User: The target is the flagellar protein FliL from Posidoniimonas, possibly just one domain: MRYRASALCLLSCLLSWAPPARAAEEAPPEEPGLVGFELGSFVLREYQPLEDVTTRLIFTVHASVSEQIATDFSKLLASRTHRVRDQVLTAARLASSEELQDPELRMLRRRIHLRLKHSLPELDIADIHLSEFQLYRD
The starting minibinder is: ERELIKRFIEEAIKKILKQKINGLGLAFFPYVYGKYIYYIQIRNEMKDGEIIVLEIIVIKRKR

In silico complex, binder last:
């Protein structure tokens, strides 16, 4: 009777846990043929007078663009950073409490994407992703 | 897979603590591993640099 499979399984479990954590950390979802760019990190404070509460919204926005335009995208973004930031902040200020409760933030992502497509079509953004989303009420 | 999810949760809590904000919080962190994306949802209360975790929900989606 051989118990080597059990010993090898324990070794495999120890070895298999190291690589996944590094590969997955903070990476936005990417499709083949797309490249991710960080558009920025954002902090909004908003006073809600009906509740007498100040909310603080924190998140990072990433754009996915085709590999074919990735080099040009960096240059286009560099001169348009303020306009991109303004569009993202405006989209976030319009978000309802219900939209901010969605773990995938589908409506907020869609609003950001549409505003950027309309205001800055030359960026040719394929998709919008959010990371490190935090909402505080104080 | 459990150990992987624990690492995602630990990383998410570290990021929440970095904000040093008081109040009731809601946070979402997407983590990609292989063909899956894991949304870590944390509800918490922050007070003077300390965290009370109220709820953790993990949502697994296929990319």
């Amino acid at each position: 009777m051989r118990y080597r499979a059990s010993a090898l399984c324990l070794l495999s479990c120890l070895l298999s846990w190291a690589p996944p954590a590094r590969a997955a950390e903070e990476a936005p979802p990417e499709e083949p043929g797309l490249v991710g760019f960080e558009l920025g990190s954002f902090v909004l404070r908003e006073y809600q007078p009906l509740e007498d509460v100040t909310t603080r919204l924190i998140f990072t926005v990433h754009a996915s663009v085709s590999e074919q335009i990735a080099t040009d995208f960096s240059k286009l973004l560099a001169s348009r950073t303020h306009r991109v930031r303004d569009q993202v902040l405006t989209a976030a200020r319009l978000a309802s409490s219900e939209e901010l409760q969605d773990p995938e933030l589908r409506m907020l992502r869609r609003r950001i994407h549409l505003r950027l497509k309309h205001s800055l079509p030359e960026l040719d953004i394929a998709d919008i992703h959010l990371s490190e989303f935090q909402l505080y009420r104080d | 897979e459990r150990e992987l999810i624990k690492r995602f949760i630990e990383e998410a809590i570290k990021k929440i603590l970095k904000q040093k904000i008081n109040g009731l919080g809601l946070a979402f962190f997407p983590y990609v591993y292989g063909k899956y994306i894991y949304y870590i949802q944390i509800r918490n209360e922050m007070k003077d640099g300390e965290i009370i975790v109220l709820e953790i929900i993990v949502i697994k989606r296929k990319r």
How does it sit?

Reply: All structures and binding effects here are computed, not measured. The binder has a helix and three strands. Its first strand pairs with a target strand, with backbone hydrogen bonds from binder Leu24, Leu26 and Phe28 to target Arg137, Leu135 and Phe133. The helix lies against target Trp17, Ala24, Glu26 and Gln134, while the other strands reach the target's Gln101 to Glu104 stretch.

User: Does editing the binder's phenylalanine 28 to serine favour or disfavour binding?

Reply: It favours predicted binding, and this mutant becomes the running best. Phe28 rests against target Gln101, Asp102, Pro103, Leu105 and Phe133. Serine keeps only Phe133, including the backbone bond, but binder Gln41 now reaches Gln101 and Pro103. Removing the ring may let the second strand settle closer.

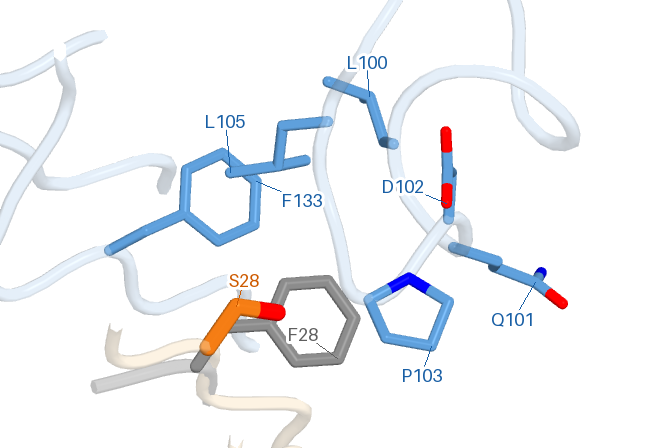
Phenylalanine 28 to serine near target Pro103 and Phe133, with the old side chain gray, the new orange and target residues blue. The close-ups each come from a single predicted structure, whose polar contacts are dashed; the discussion ignores those that don't recur across predictions.

User: With leucine 24 to lysine, does the binder hold more tightly than the running best?

Reply: No, predicted binding is essentially unchanged, so the edit is dropped. The pose shifts, but this first-strand position keeps its bond to target Arg137. That bond uses the backbone, which probably explains the tolerance.

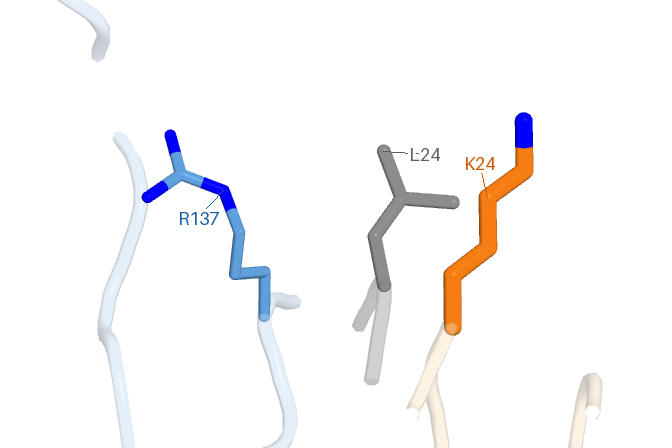
Leucine 24 to lysine beside target Arg137.

User: Will the target be bound less tightly after glycine 25 to methionine?

Reply: Yes, far less tightly by prediction, with no reliable placement of the binder. Leu24 and Leu26 anchor the binder strand on either side of Gly25, which only grazes target Leu135 and Tyr136. There may be no room for a long side chain, so glycine stays.

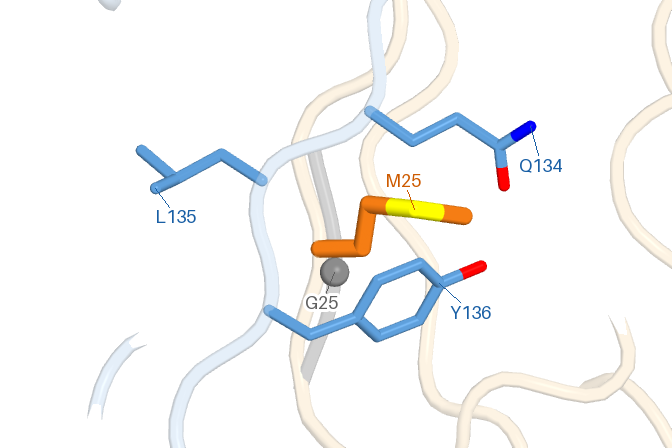
Glycine 25 to methionine, overlaid on the earlier pose, near target Gln134, Leu135 and Tyr136.

User: Does lysine 15 to glutamate impair binding?

Reply: No, modelled binding is left intact, though the edit is not kept. On the binder helix, Lys15 forms salt bridges with target Glu26 and Glu132. Glutamate loses both and sits near the like charge of Glu132. The pose shifts and binder Phe29 and Pro30 gain contacts, which may compensate.

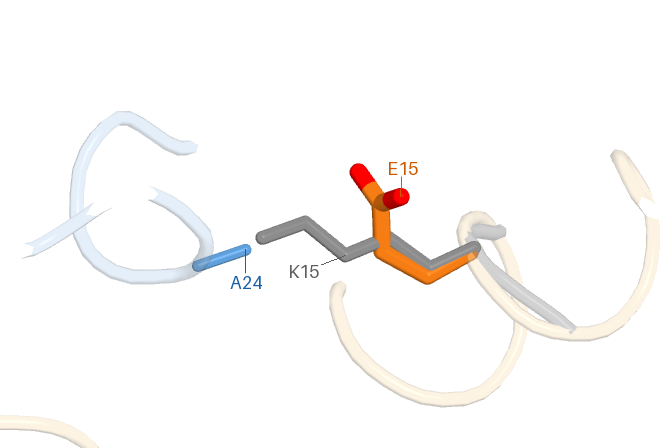
Lysine 15 to glutamate near target Ala24, with the old binder overlaid on the new pose.

User: Is a mutant combining glutamine 19 to asparagine, isoleucine 21 to lysine, glutamine 41 to arginine and valine 53 to isoleucine going to bind worse?

Reply: Yes, it is predicted to be far worse, and none is kept. In a shifted pose, binder Asn19 only brushes target Gln134, while Lys21 loses Tyr136 and puts positive charge beside Arg56. Binder Arg41 bonds to the backbone of target Leu100 and Asp102, and Ile53 reaches Leu10. Repulsion may outweigh these gains, but no edit is isolated.

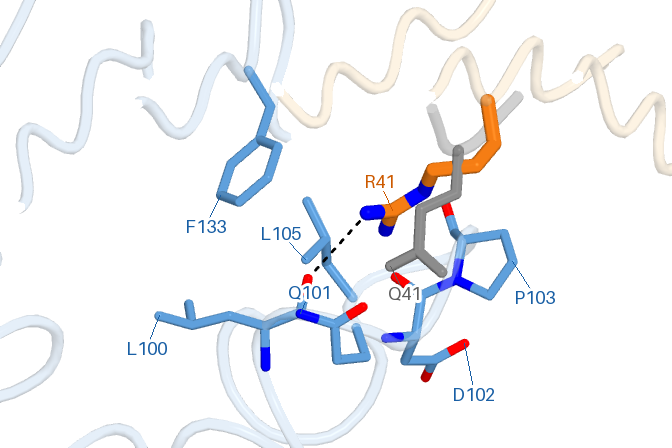
Glutamine 41 to arginine near target Leu100, Gln101, Asp102 and Pro103.

User: Is arginine 63 to methionine favourable or unfavourable?

Reply: Neither, in the predictions, so arginine stays. At the binder's tail, methionine keeps the contact with target Pro29 but loses the hydrogen bond to the backbone of Glu30, which seems dispensable.

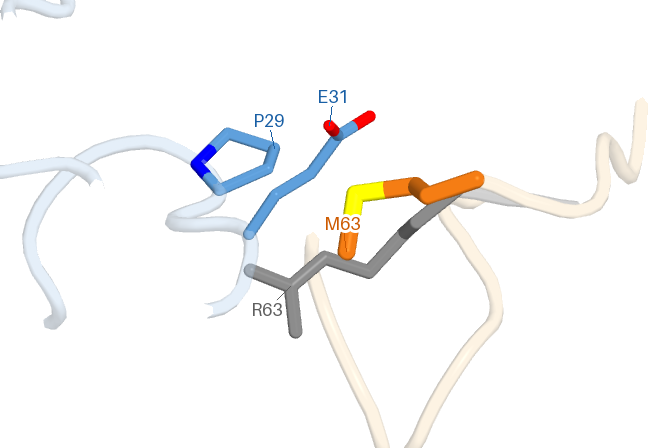
Arginine 63 to methionine near target Pro29 and Glu31, with the old binder overlaid on the new pose.

User: Does isoleucine 16 to threonine give tighter binding than the running best?

Reply: No, computed binding is weaker, and isoleucine stays. Both residues only skim target Gln134 and Tyr136 from the binder helix, so the contacts don't explain the loss. A smaller, more polar side chain might support the binder's fold less well.

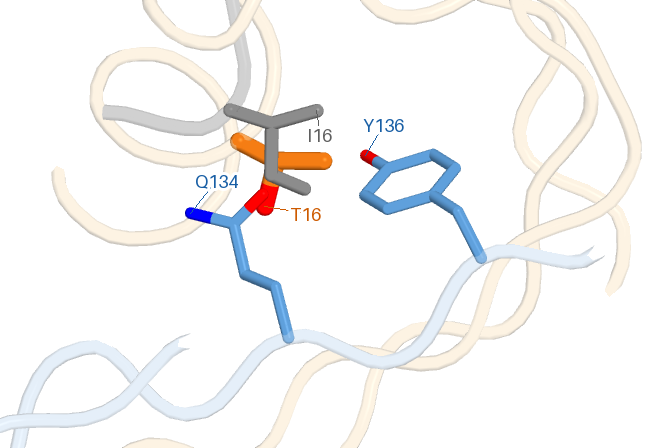
Isoleucine 16 to threonine near target Gln134 and Tyr136.

User: Will the target be held less tightly after valine 32 to glutamate?

Reply: Yes, much less tightly in the model, so it is discarded. Val32, in the binder's first strand, touches target Pro29 and shares a backbone bond with Glu25. Glutamate holds neither, the pose shifts, and binder Lys15 loses its bridge to target Glu26. This acidic target loop plausibly repels another negative charge.

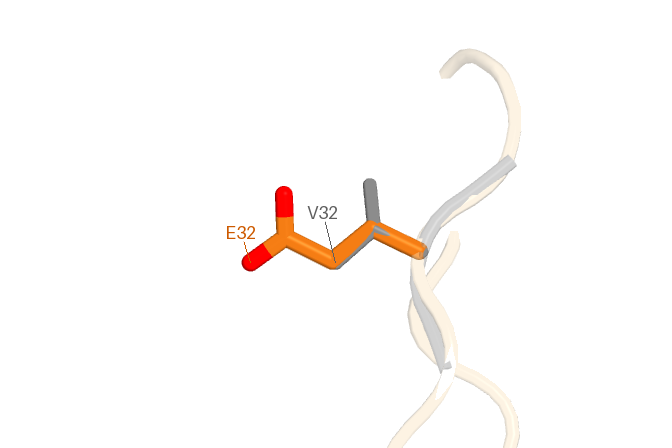
Valine 32 to glutamate, with the old binder overlaid on the new pose and no target residue close enough to draw.

User: Together, do glycine 25 to arginine, alanine 27 to methionine, phenylalanine 29 to tyrosine and glutamate 45 to tyrosine impair binding?

Reply: Yes, predicted binding is severely impaired, with no trustworthy pose, and all are dropped. Binder Gly25 and Ala27 lie lightly along the target strand, Phe29 contacts target Glu26 and Glu132, and Glu45 has no steady partner. Crowding at binder position 25 would fit the methionine result, but the blame cannot be assigned.

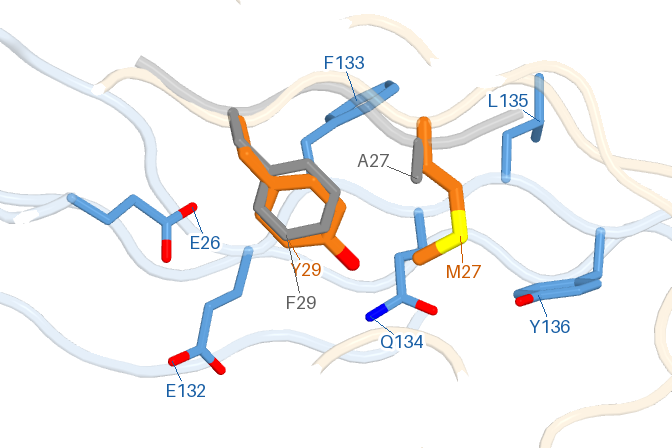
Phenylalanine 29 to tyrosine and alanine 27 to methionine, overlaid on the earlier pose, near target Glu26, Glu132 and Gln134.

User: Is the mutant with isoleucine 21 to phenylalanine, leucine 24 to glutamate, isoleucine 57 to lysine and isoleucine 59 to valine going to bind worse?

Reply: No, it is predicted to bind better, and all four enter the running best. The binder's loop residue Phe21 keeps target Arg56 and Tyr136 and adds Ile58, a patch suited to a broad ring. Binder Glu24 keeps the backbone bond, Lys57 still just grazes target Pro103, and Val59 touches Glu104 as well as Pro103. Binder Ser28 also gains a bond to Pro103's backbone. No single edit can take the credit.

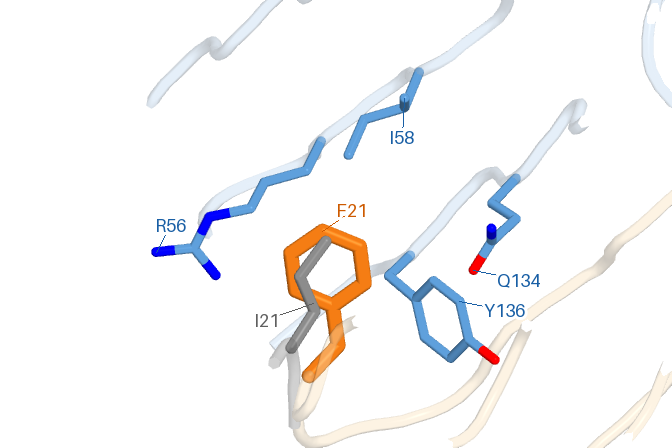
Isoleucine 21 to phenylalanine among target Arg56, Ile58, Gln134 and Tyr136.

User: Does isoleucine 16 to tryptophan help or hinder binding?

Reply: It greatly hinders predicted binding, leaving the pose uncertain, and is not kept. Binder Ile16 hardly meets target Gln134 and Tyr136, but the much larger ring may not fit between the helix and its neighbours.

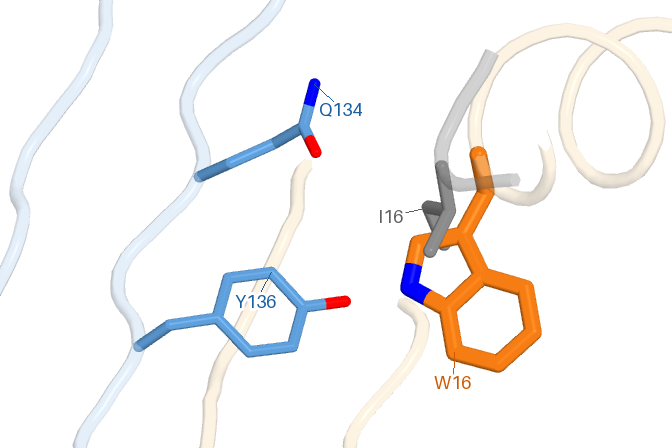
Isoleucine 16 to tryptophan, overlaid on the earlier pose, near target Gln134 and Tyr136.

User: Does isoleucine 16 to aspartate bind more tightly than the running best?

Reply: No, modelled binding is weaker, so isoleucine remains. Aspartate gains hydrogen bonds with target Tyr136, but the pose shifts and binder Phe21 loses target Arg56 and Ile58. Taken with threonine and tryptophan, this suggests the position needs a medium-sized hydrophobic residue.

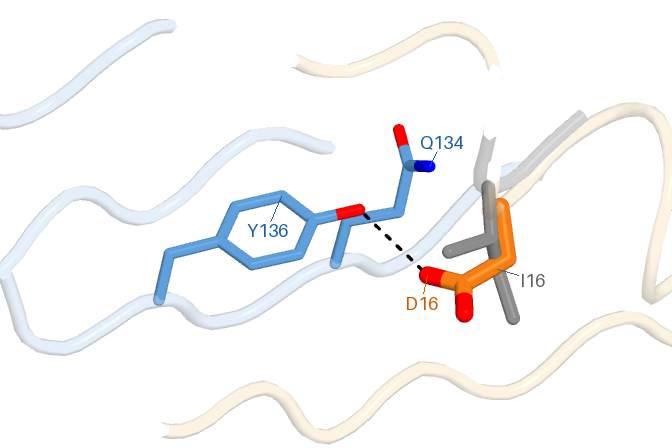
Isoleucine 16 to aspartate near target Gln134 and Tyr136, with the old binder overlaid on the new pose.

User: Will arginine 2 to glutamate loosen the hold on the target?

Reply: No, the predicted hold is about equally tight, and arginine stays. Neither residue at the start of the binder helix makes steady target contact, so its charge probably matters little.

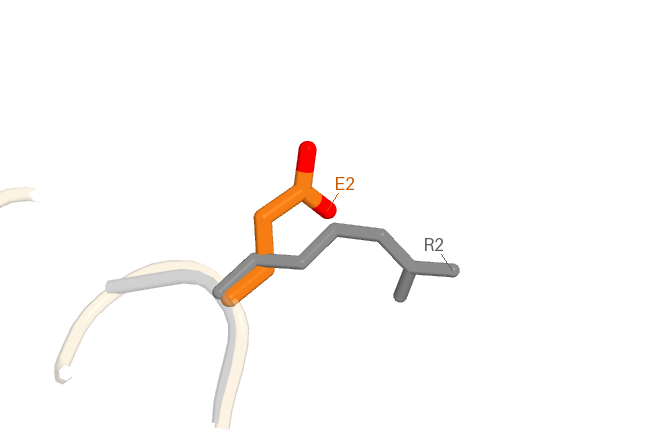
Arginine 2 to glutamate, with no target residue close enough to draw.

User: Is binding impaired by arginine 7 to threonine, glutamate 24 to tyrosine, tyrosine 33 to histidine and glutamine 41 to tyrosine together?

Reply: Yes, computed binding is impaired, and the set is dropped. Binder Thr7 loses arginine's contacts with target Pro19 and Ala21. Binder Tyr24 and Tyr41 preserve their predecessors' contacts, and position 33 has none either way. Binder Arg43 also loses its hydrogen bond to target Gln101. These losses may matter, but the edits cannot be separated.

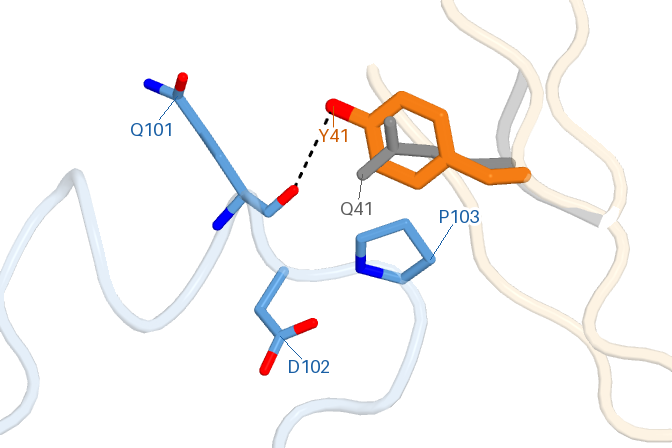
Glutamine 41 to tyrosine beside target Gln101, Asp102 and Pro103.

User: Will a mutant with alanine 27 to leucine, phenylalanine 29 to arginine, valine 59 to isoleucine and arginine 61 to lysine bind worse?

Reply: Yes, far worse by prediction, with no dependable pose, so none is kept. In the running best, Ala27 and Phe29 both touch target Gln134, Val59 meets target Pro103 and Glu104, and Arg61 forms a salt bridge with Glu104. The third-strand edits are conservative, making the first-strand pair likelier culprits, though that is unproven.

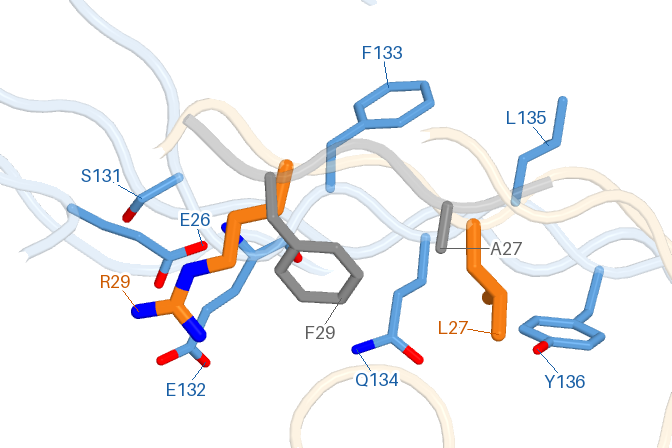
Phenylalanine 29 to arginine and alanine 27 to leucine, overlaid on the earlier pose, near target Glu26, Glu132 and Gln134.

User: Does alanine 27 to serine favour or disfavour binding?

Reply: It is predicted to do neither, and alanine stays. Serine keeps the contact with target Gln134, probably because it is similarly small. Binder Gln19 gains that partner too, while binder Asn44 and Met46 lose target Tyr136.

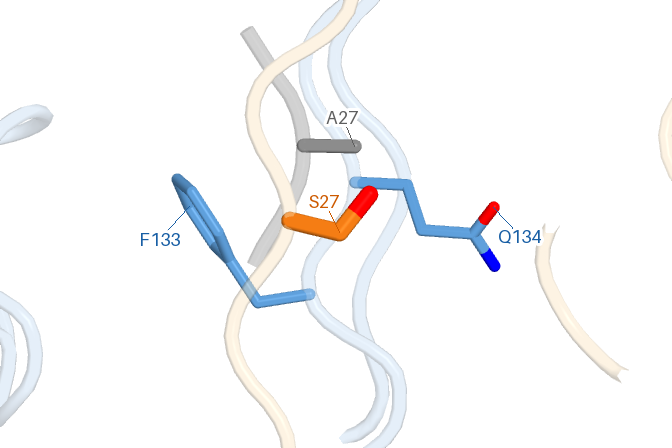
Alanine 27 to serine beside target Phe133 and Gln134.

User: Which design is best overall?

Reply: The one carrying Phe21, Glu24, Ser28, Lys57 and Val59, with a confidently modelled interface and far better predicted binding than the start: ERELIKRFIEEAIKKILKQKFNGEGLASFPYVYGKYIYYIQIRNEMKDGEIIVLEIKVVKRKR

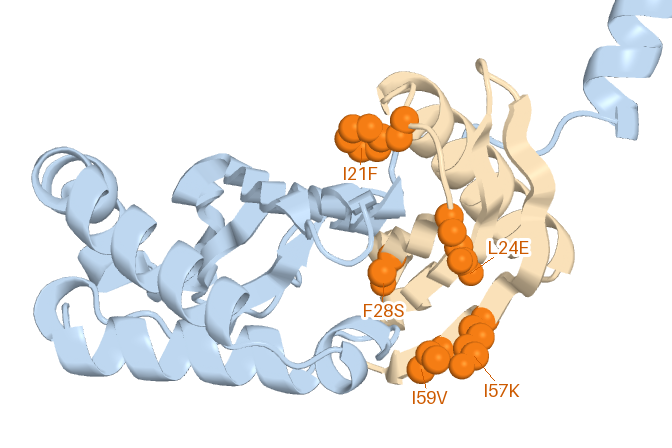
The final complex, with the target pale blue, the binder pale orange and side chains that differ from the start as orange spheres.

User: What does this target want from a binder?

Reply: The predictions favour a strand whose backbone at binder positions 24, 26 and 28 pairs with target Arg137, Leu135 and Phe133. Along it, they favour glycine at 25, a small residue at 27 and serine over phenylalanine at 28, while 24 tolerates varied side chains. In the best design, binder Phe21 covers target Arg56, Ile58 and Tyr136, Phe29 lies against Glu26, Glu132 and Gln134, and the other strands grip target Gln101 to Glu104 through binder Gln41, Arg43, Val59 and Arg61.

They disfavour bulk at binder position 25, negative charge at 32, and polar or oversized replacements for Ile16. Positive charge at 21 and larger residues at 27 are suspect, but appear only in combined edits.